# Mutating a minibinder against a Bifidobacterium DNA repair methyltransferase

The target was methylated-DNA--protein-cysteine methyltransferase from Bifidobacterium, possibly just one domain of it: MQGFATYASEYGPVRVDWQDDAVVRLRIIPQADYDADGAGETTGLTDETFRELEQYFAGELRRFTVPIAFASGTPFQQAVWRALLQIPYGETRTYAQIAEAVGHPKAVRAVGSANNRNPIPFIVPCHRVVGANGNLVGYAYGVEMKRSLLQMEMRTLGQ

The starting binder had 63 residues: MTLEEELEQLERMHAGNPEALAKAREAYARARTEDEREFVLSDLWEALGLTFDDFEAFDKANQ

Folding the sequences together gives this model.
Amino acid sequence: MQGFATYASEYGPVRVDWQDDAVVRLRIIPQADYDADGAGETTGLTDETFRELEQYFAGELRRFTVPIAFASGTPFQQAVWRALLQIPYGETRTYAQIAEAVGHPKAVRAVGSANNRNPIPFIVPCHRVVGANGNLVGYAYGVEMKRSLLQMEMRTLGQ
Amino acid sequence: MTLEEELEQLERMHAGNPEALAKAREAYARARTEDEREFVLSDLWEALGLTFDDFEAFDKANQ
């Protein structure tokens, strides 16, 4: 079984795709795509996912609990995405640290590519991976959003 | 841009590094999976002295 639901958000329409009782894709989509595809059909899973997303964006949620699965991606890509899940809220890792963690310490470029192809942003925290010296590069929704998410997480931890 | 297109562009941009490019092309031809090709490109970037800041700029320029 599979489906999707799309929700209005402060960042634009958020589409949640699911398969076999797990979230498999999460995207902020252009309004034109929402207009073309419609809102889909909400489920308990998609409603819970969006509720957690709202809480996360509000700085009120530090750990997602909805079930996820990687329905696509190469073995290396999936290994990278699983390693991202180990980065605690409010912390960052470098691309080189992730490359080392997945057993391919020289594959920094390949980690960057995999990070940019993350199918479930926010829940799988690709925004927590940064360049050497903390430089912000390589985020699917742009460096400004990456900076905003990291700043929000750091502020929340300081509370 | 595909991995092969990236390799072709690196070959044009870095023609002054023929040993690194030849090694990469040979390894690319032997690669049997997308992951192996990603690793070939990662090795080539290291050999060319390219950084991740270069990757973002390169990717944008070739969209």

The binder's third helix lay across the target's Thr74, Phe76 and the stretch from His104 to Ser113. The target's Arg109 sat among the binder's Glu6, Glu38, Leu41, Trp45 and Phe55, while binder loop residue Phe52 reached the target's Tyr95, Gly112 and Val137. Below, residues numbered up to 63 are the binder's, and higher ones are the target's.

All structures and outcomes here were computed, and none was measured in an assay. Each candidate was built on and compared with the template, meaning the best design so far.

## S42F/E56F

The S42F/E56F candidate ranked lower than the starting design. Ser42, on helix 3, had rested against Ala107 and hydrogen bonded to the Ala110 backbone, while Glu56 in the loop lay against Val137. The mutant could not be placed reliably. Phenylalanine cannot make serine's hydrogen bond and may be too large there, though the two mutations were not separated.

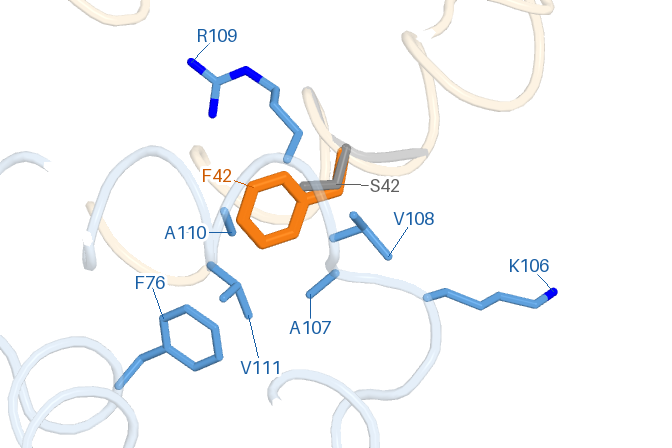
S42F overlaid on the template's pose near target Ala107, Arg109 and Ala110, with the old side chain gray, the new one orange and target residues blue. Dashes in these pictures mark polar contacts in a single prediction; the discussion ignores those that don't recur across predictions.

## F55G/D59E

With F55G/D59E, the modelled interface improved, and this became the template. Glycine gave up the contact between Phe55 and Arg109, and Glu59 only grazed Val137 and Gly138, where Asp59 had held no lasting contact. Nearby, Phe52 gained packing against Val108 and Arg109, while Glu56 left Val137. Removing one ring may have let the loop seat the other better, but neither mutation can take sole credit.

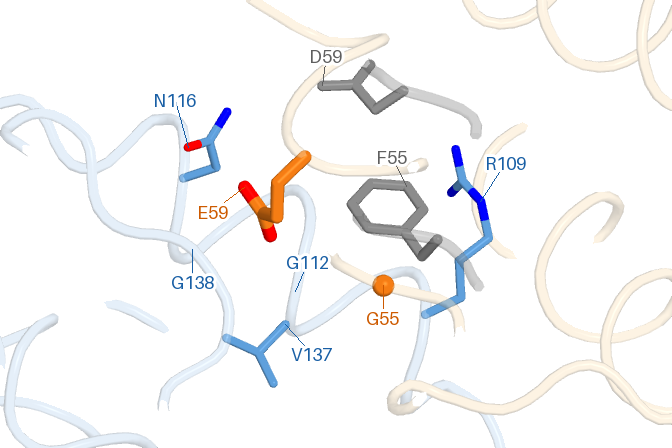
F55G and D59E, shown with target Arg109, Val137 and Gly138.

## L3Y/F58E

Predicted binding was weaker for L3Y/F58E. Leu3 in helix 1 had only brushed Arg109, and Phe58 in the loop had been just within reach of Gly112 and Ser113. Such marginal contacts explain little, and the candidate had no dependable pose to inspect.

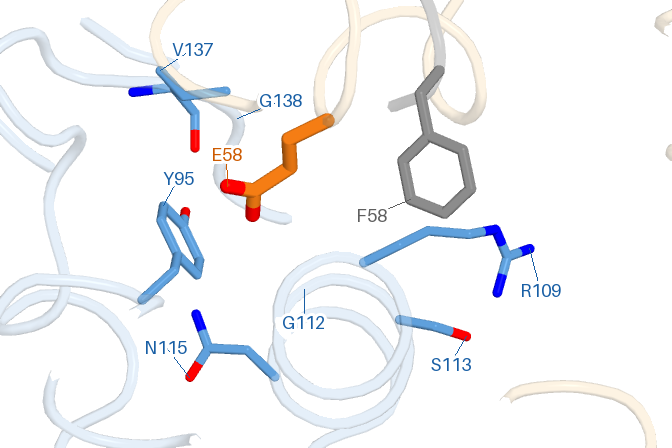
F58E overlaid on the template's pose, near target Arg109, Gly112 and Ser113.

## E34H/F39I

Predicted affinity fell with E34H/F39I, both on helix 3. Glu34 had leaned on Thr74, and Phe39 had covered a patch formed by Phe76, His104, Ala107 and Ala110. The new binding geometry was uncertain. A branched isoleucine probably fills that patch less well than a flat ring, although His34 may also have contributed.

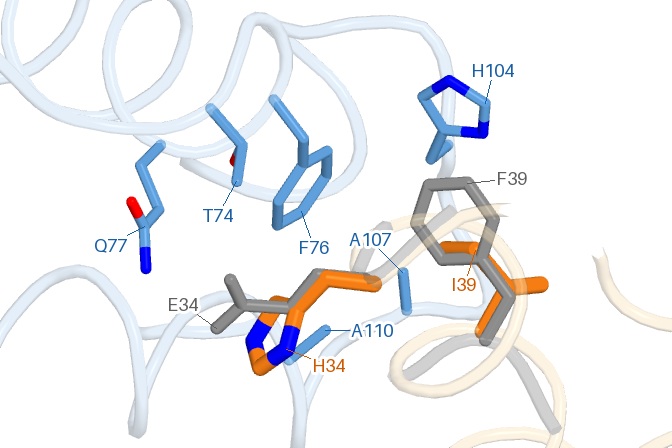
F39I and E34H beside target Thr74, Phe76, His104, Ala107 and Ala110.

## E38W/F52Y

E38W/F52Y ranked about level with the template, which was kept. On helix 3, Glu38 had formed salt bridges with Arg109 and Arg117 and a hydrogen bond with Ser113. Tryptophan instead packed against Arg109, Ala110 and Ser113. Tyr52 retained the phenylalanine's contacts, adding Val137 and a hydrogen bond to Arg109. Other contacts appeared too, including a hydrogen bond from Asp53 to Asn133. These gains may have offset the lost charge pairing.

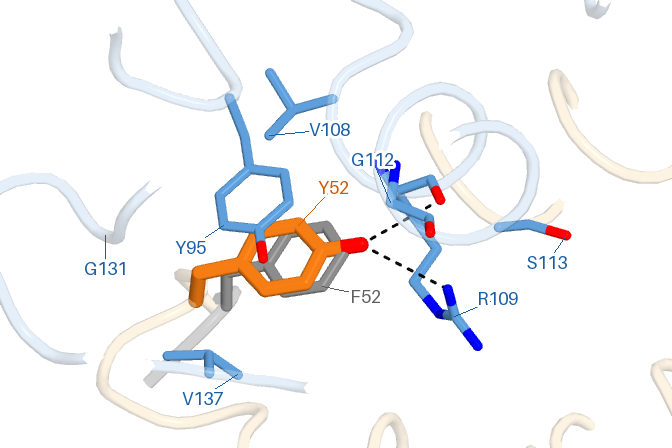
F52Y among target Tyr95, Val108, Arg109, Gly112 and Val137.

## F52H

F52H left predicted binding essentially unchanged and was not carried forward. Histidine stayed against Tyr95 and Gly112 but no longer reached Val108 or Arg109. This suggests that a smaller, more polar ring can supply the packing that matters most at this loop position.

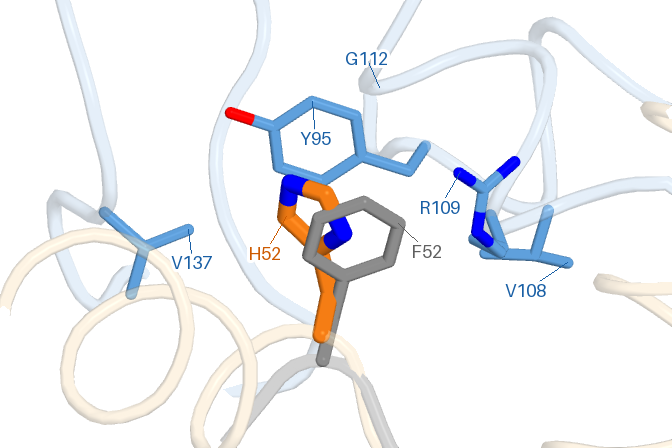
F52H with target Tyr95, Val108, Arg109 and Gly112.

## E46G

The modelled interface deteriorated with E46G. Glu46 had made only glancing contact with Lys106, and glycine held none. The cost may reflect lost attraction to the lysine, or a less stable helix 3, since glycine's flexibility generally disfavors helices.

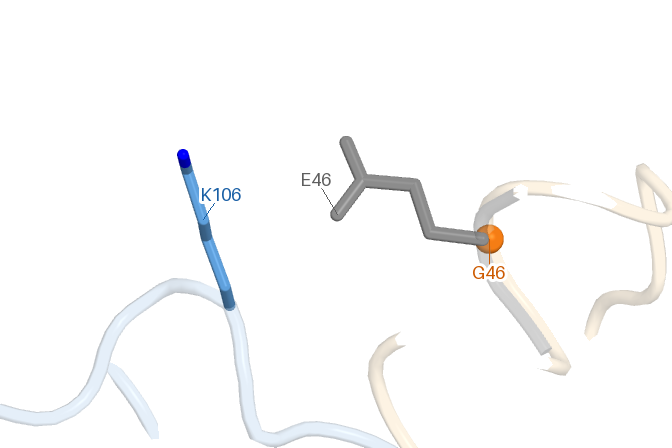
E46G next to target Lys106.

## F39D/F58I

F39D/F58I was far less likely to bind, by the model, and gave no trustworthy pose. Aspartate put a short, charged side chain where Phe39 had met the largely nonpolar patch around Phe76. Burying a carboxylate without a partner is costly, and Phe58 had barely reached the target, so position 39 is the likelier cause, though it was not tested alone.

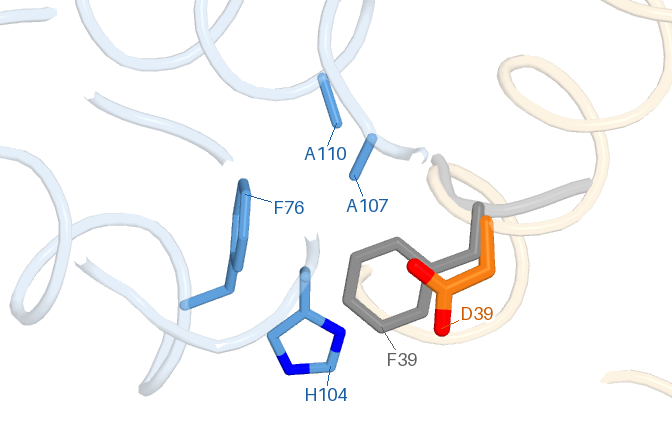
F39D overlaid on the template's pose, facing target Phe76, His104, Ala107 and Ala110.

## E38A/W45E

Predicted affinity fell sharply for E38A/W45E. Both helix 3 residues had held Arg109, Glu38 through a salt bridge and Trp45 through packing, and Glu38 had also engaged Ser113 and Arg117. The model could not settle on a placement. Removing a charge partner and a broad ring together plausibly dismantled the arginine's cradle, with the new glutamate unable to compensate.

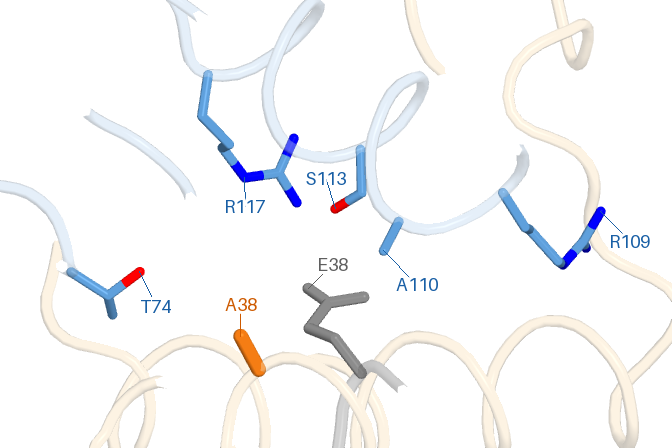
E38A near target Arg109, Ser113 and Arg117.

## D35Y

On its own, D35Y ranked far lower. Asp35, early in helix 3, had nestled against Thr74 and Phe76, hydrogen bonding to the threonine and to the Phe76 backbone. With tyrosine, no reliable pose emerged. A compact carboxylate appears to suit this spot at the start of a target helix, where a bulky ring would struggle to reproduce its geometry.

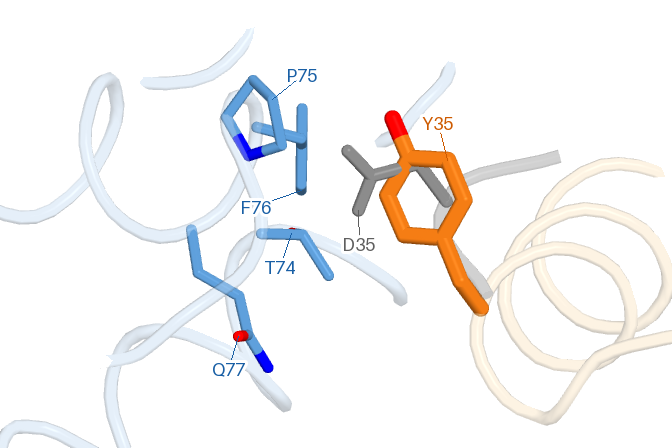
D35Y beside target Thr74, Pro75, Phe76 and Gln77.

## S42T/D43M

S42T/D43M weakened predicted binding and left the pose uncertain. Ser42 had sat close to Ala107 and the Ala110 backbone, while its neighbor Asp43 had skimmed Lys106. Threonine keeps a hydroxyl, but its extra methyl may crowd the site, and methionine removes a negative charge near the lysine. Either could account for the loss.

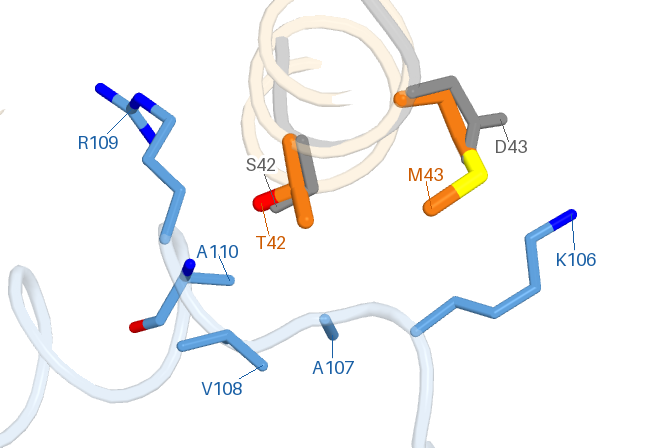
S42T and D43M overlaid on the template's pose, near target Lys106, Ala107 and Ala110.

## E38D

Shortening Glu38 through E38D lowered predicted affinity. Aspartate kept the Arg109 salt bridge and touched Ala110, but lost the links to Arg117 and Ser113. Since uncharged tryptophan had been tolerated here alongside F52Y, reach across to Ser113 may matter more than charge alone.

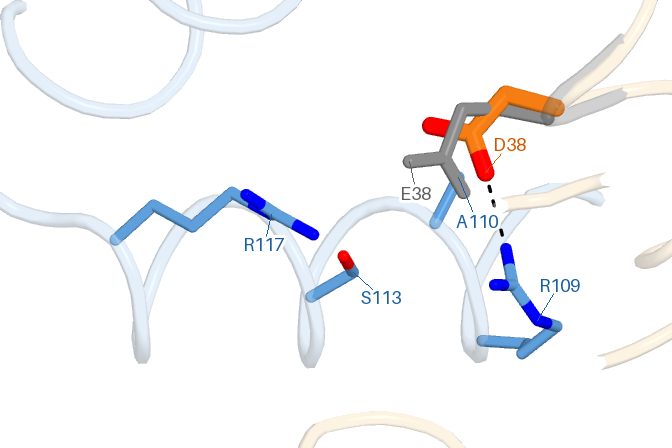
E38D with target Arg109, Ala110, Ser113 and Arg117.

## S42D

S42D made predicted binding far stronger and became the template. Serine had touched Ala107 and bonded to the Ala110 backbone. Aspartate hydrogen bonded to the backbones of Val108, Arg109 and Ala110, formed a salt bridge with Arg109, and packed against Ala107, Arg109 and Ala110.

Val108 begins a target helix, and a helix's first turn exposes backbone NH groups with partial positive charge. Asp42 probably caps that turn while also pairing with the arginine. Elsewhere, Glu38 traded its Ser113 hydrogen bond for a backbone hydrogen bond to Arg109 and contact with Ala110, and the Met1 backbone bonded to Arg117.

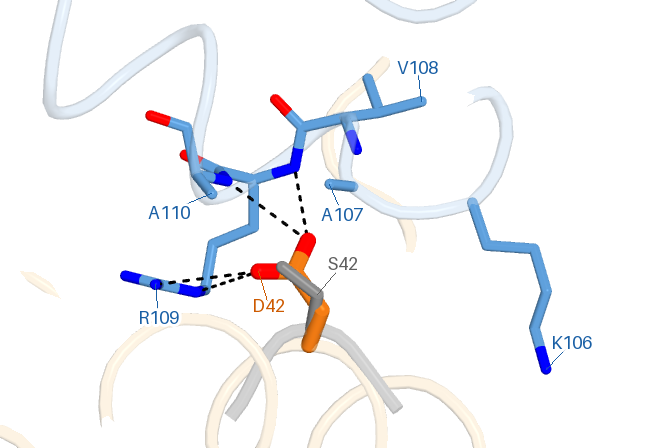
S42D against target Ala107, Val108, Arg109 and Ala110.

## E6I/E59D

The E6I/E59D candidate ranked lower than the new template. Ile6 lost the salt bridge that Glu6 had made from helix 1 to Arg109, while position 59 had no persistent contact in either form. The missing bridge is the simplest explanation, but the pose also moved, so the cause is not certain.

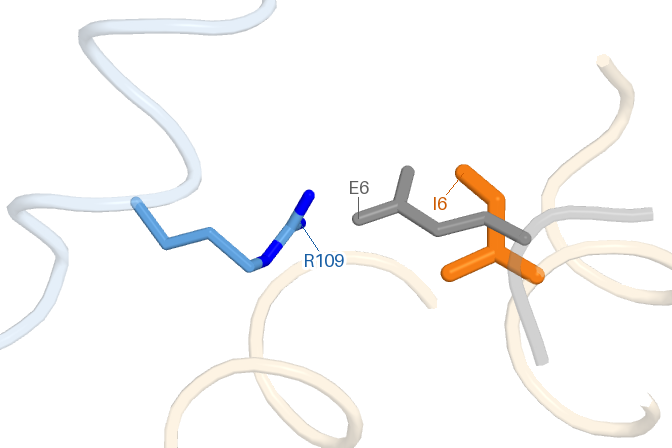
E6I beside target Arg109.

## A15P/N62D

Predicted affinity rose with A15P/N62D, and both mutations entered the template. Neither loop position held a stable contact with the target before or after, although the binder shifted its pose. Proline may stiffen its loop, and extra negative charge may suit this basic site, but direct contacts do not explain the gain.

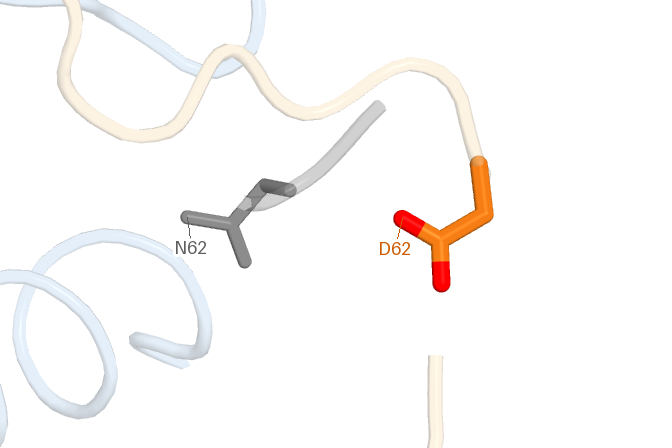
N62D with the previous binder overlaid on the new pose, and no target residue near enough to draw.

## D35E/F52E

The modelled interface deteriorated greatly with D35E/F52E. Glu35 kept its packing and backbone hydrogen bond at Phe76 but lost Thr74. Glu52 stayed against Tyr95 and Val108, left Arg109, Gly112 and Val137, and reached Gly131 and Ala132. It also hydrogen bonded to the backbones of Tyr95, Ala96 and Ala132.

New hydrogen bonds need not repay the cost of taking a charge out of water. That penalty, the lost ring and an overlong side chain at 35 could all have contributed.

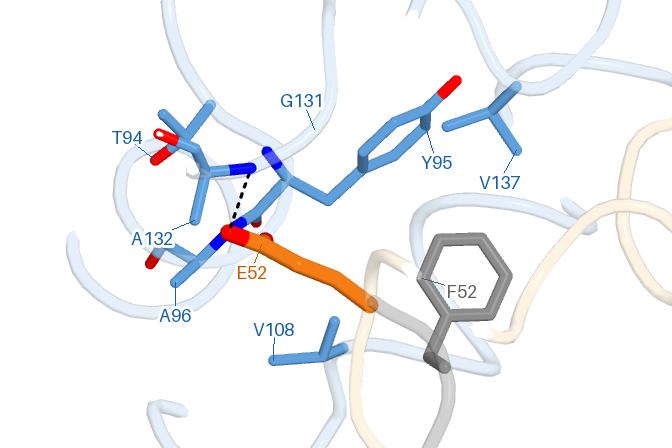
F52E among target Tyr95, Ala96, Val108, Gly131 and Ala132.

## D35K/D42R

By the model, D35K/D42R was much less likely to bind. Both aspartates had hydrogen bonded to backbone at the starts of target helices, and the candidate had no credible pose. Long, positive side chains cannot accept those bonds, and Arg42 would be expected to repel Arg109.

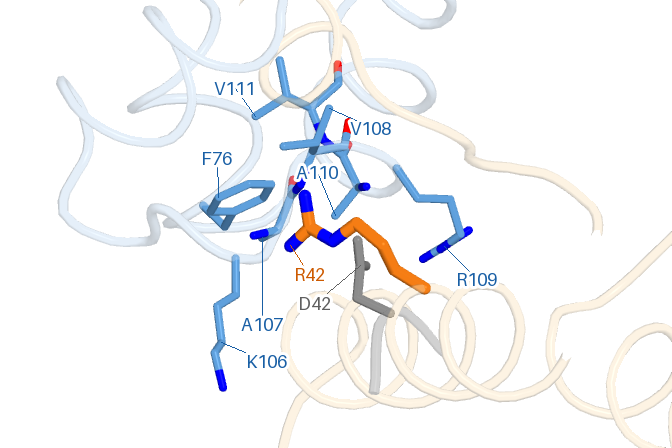
D42R overlaid on the template's pose, near target Val108, Arg109 and Ala110.

## D42S/E59R

D42S/E59R ranked far below the template. Ser42 fell back to touching Ala107 and bonding to the Ala110 backbone, and Arg59 lost the glutamate's faint contacts around Val137. Glu38 regained Ser113 and Glu34 paired with Arg117, but Glu38 lost Ala110 and its backbone bond to Arg109, and a salt bridge between Glu46 and Lys106 disappeared. Given the effect of S42D alone, reversing it probably explains much of the drop.

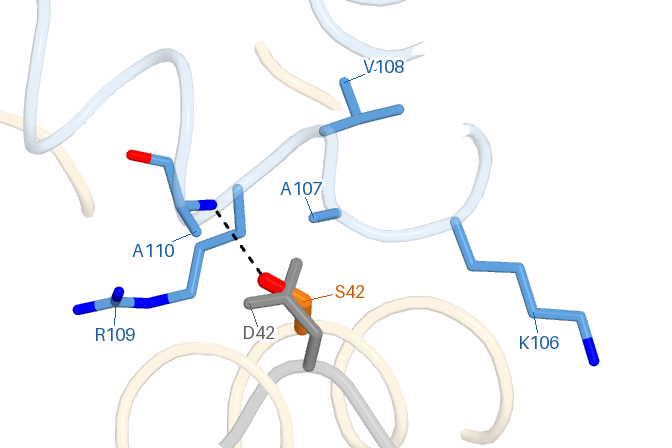
D42S beside target Ala107, Val108, Arg109 and Ala110.

## The final design: A15P/S42D/F55G/D59E/N62D

The best design was the template reached with A15P/N62D: MTLEEELEQLERMHPGNPEALAKAREAYARARTEDEREFVLDDLWEALGLTFDDGEAFEKADQ

It ranked far higher than the start, with a confidently predicted interface. Of its mutations, only S42D was tested alone.

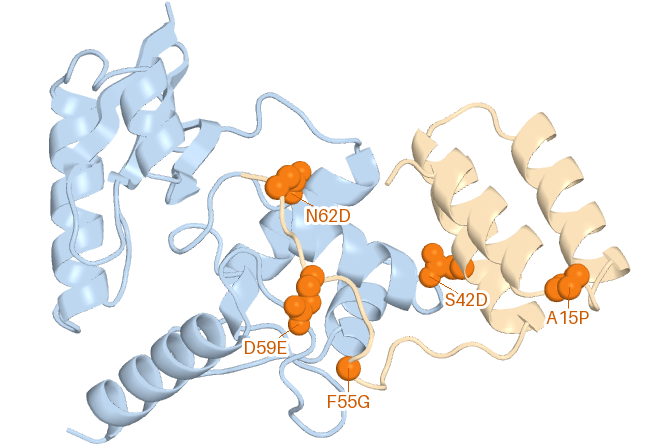
The final complex, with the target pale blue, the binder pale orange and side chains changed from the start shown as orange spheres.

## What this target wants from a binder

The predictions favor short acidic side chains where target helices begin: binder Asp35 at Thr74 and Phe76, and Asp42 at Val108 through Ala110. They also favor surrounding the target's Arg109 with carboxylates from Glu6, Glu38 and Asp42, backed by packing from Leu41 and Trp45. Position 38 seems to need reach, and glutamate was preferred over glycine at 46, near Lys106.

Rings appear to suit the flanking patches, with Phe39 against Phe76 and His104, and Phe52 against Tyr95 and Gly112. Position 52 also tolerated histidine, and tyrosine alongside E38W.

Single mutations argue against tyrosine at 35, aspartate at 38 and glycine at 46. Paired mutations suggest, less directly, avoiding positive charge at 35 or 42, bulk at 42, and acids in place of the rings at 39, 45 and 52.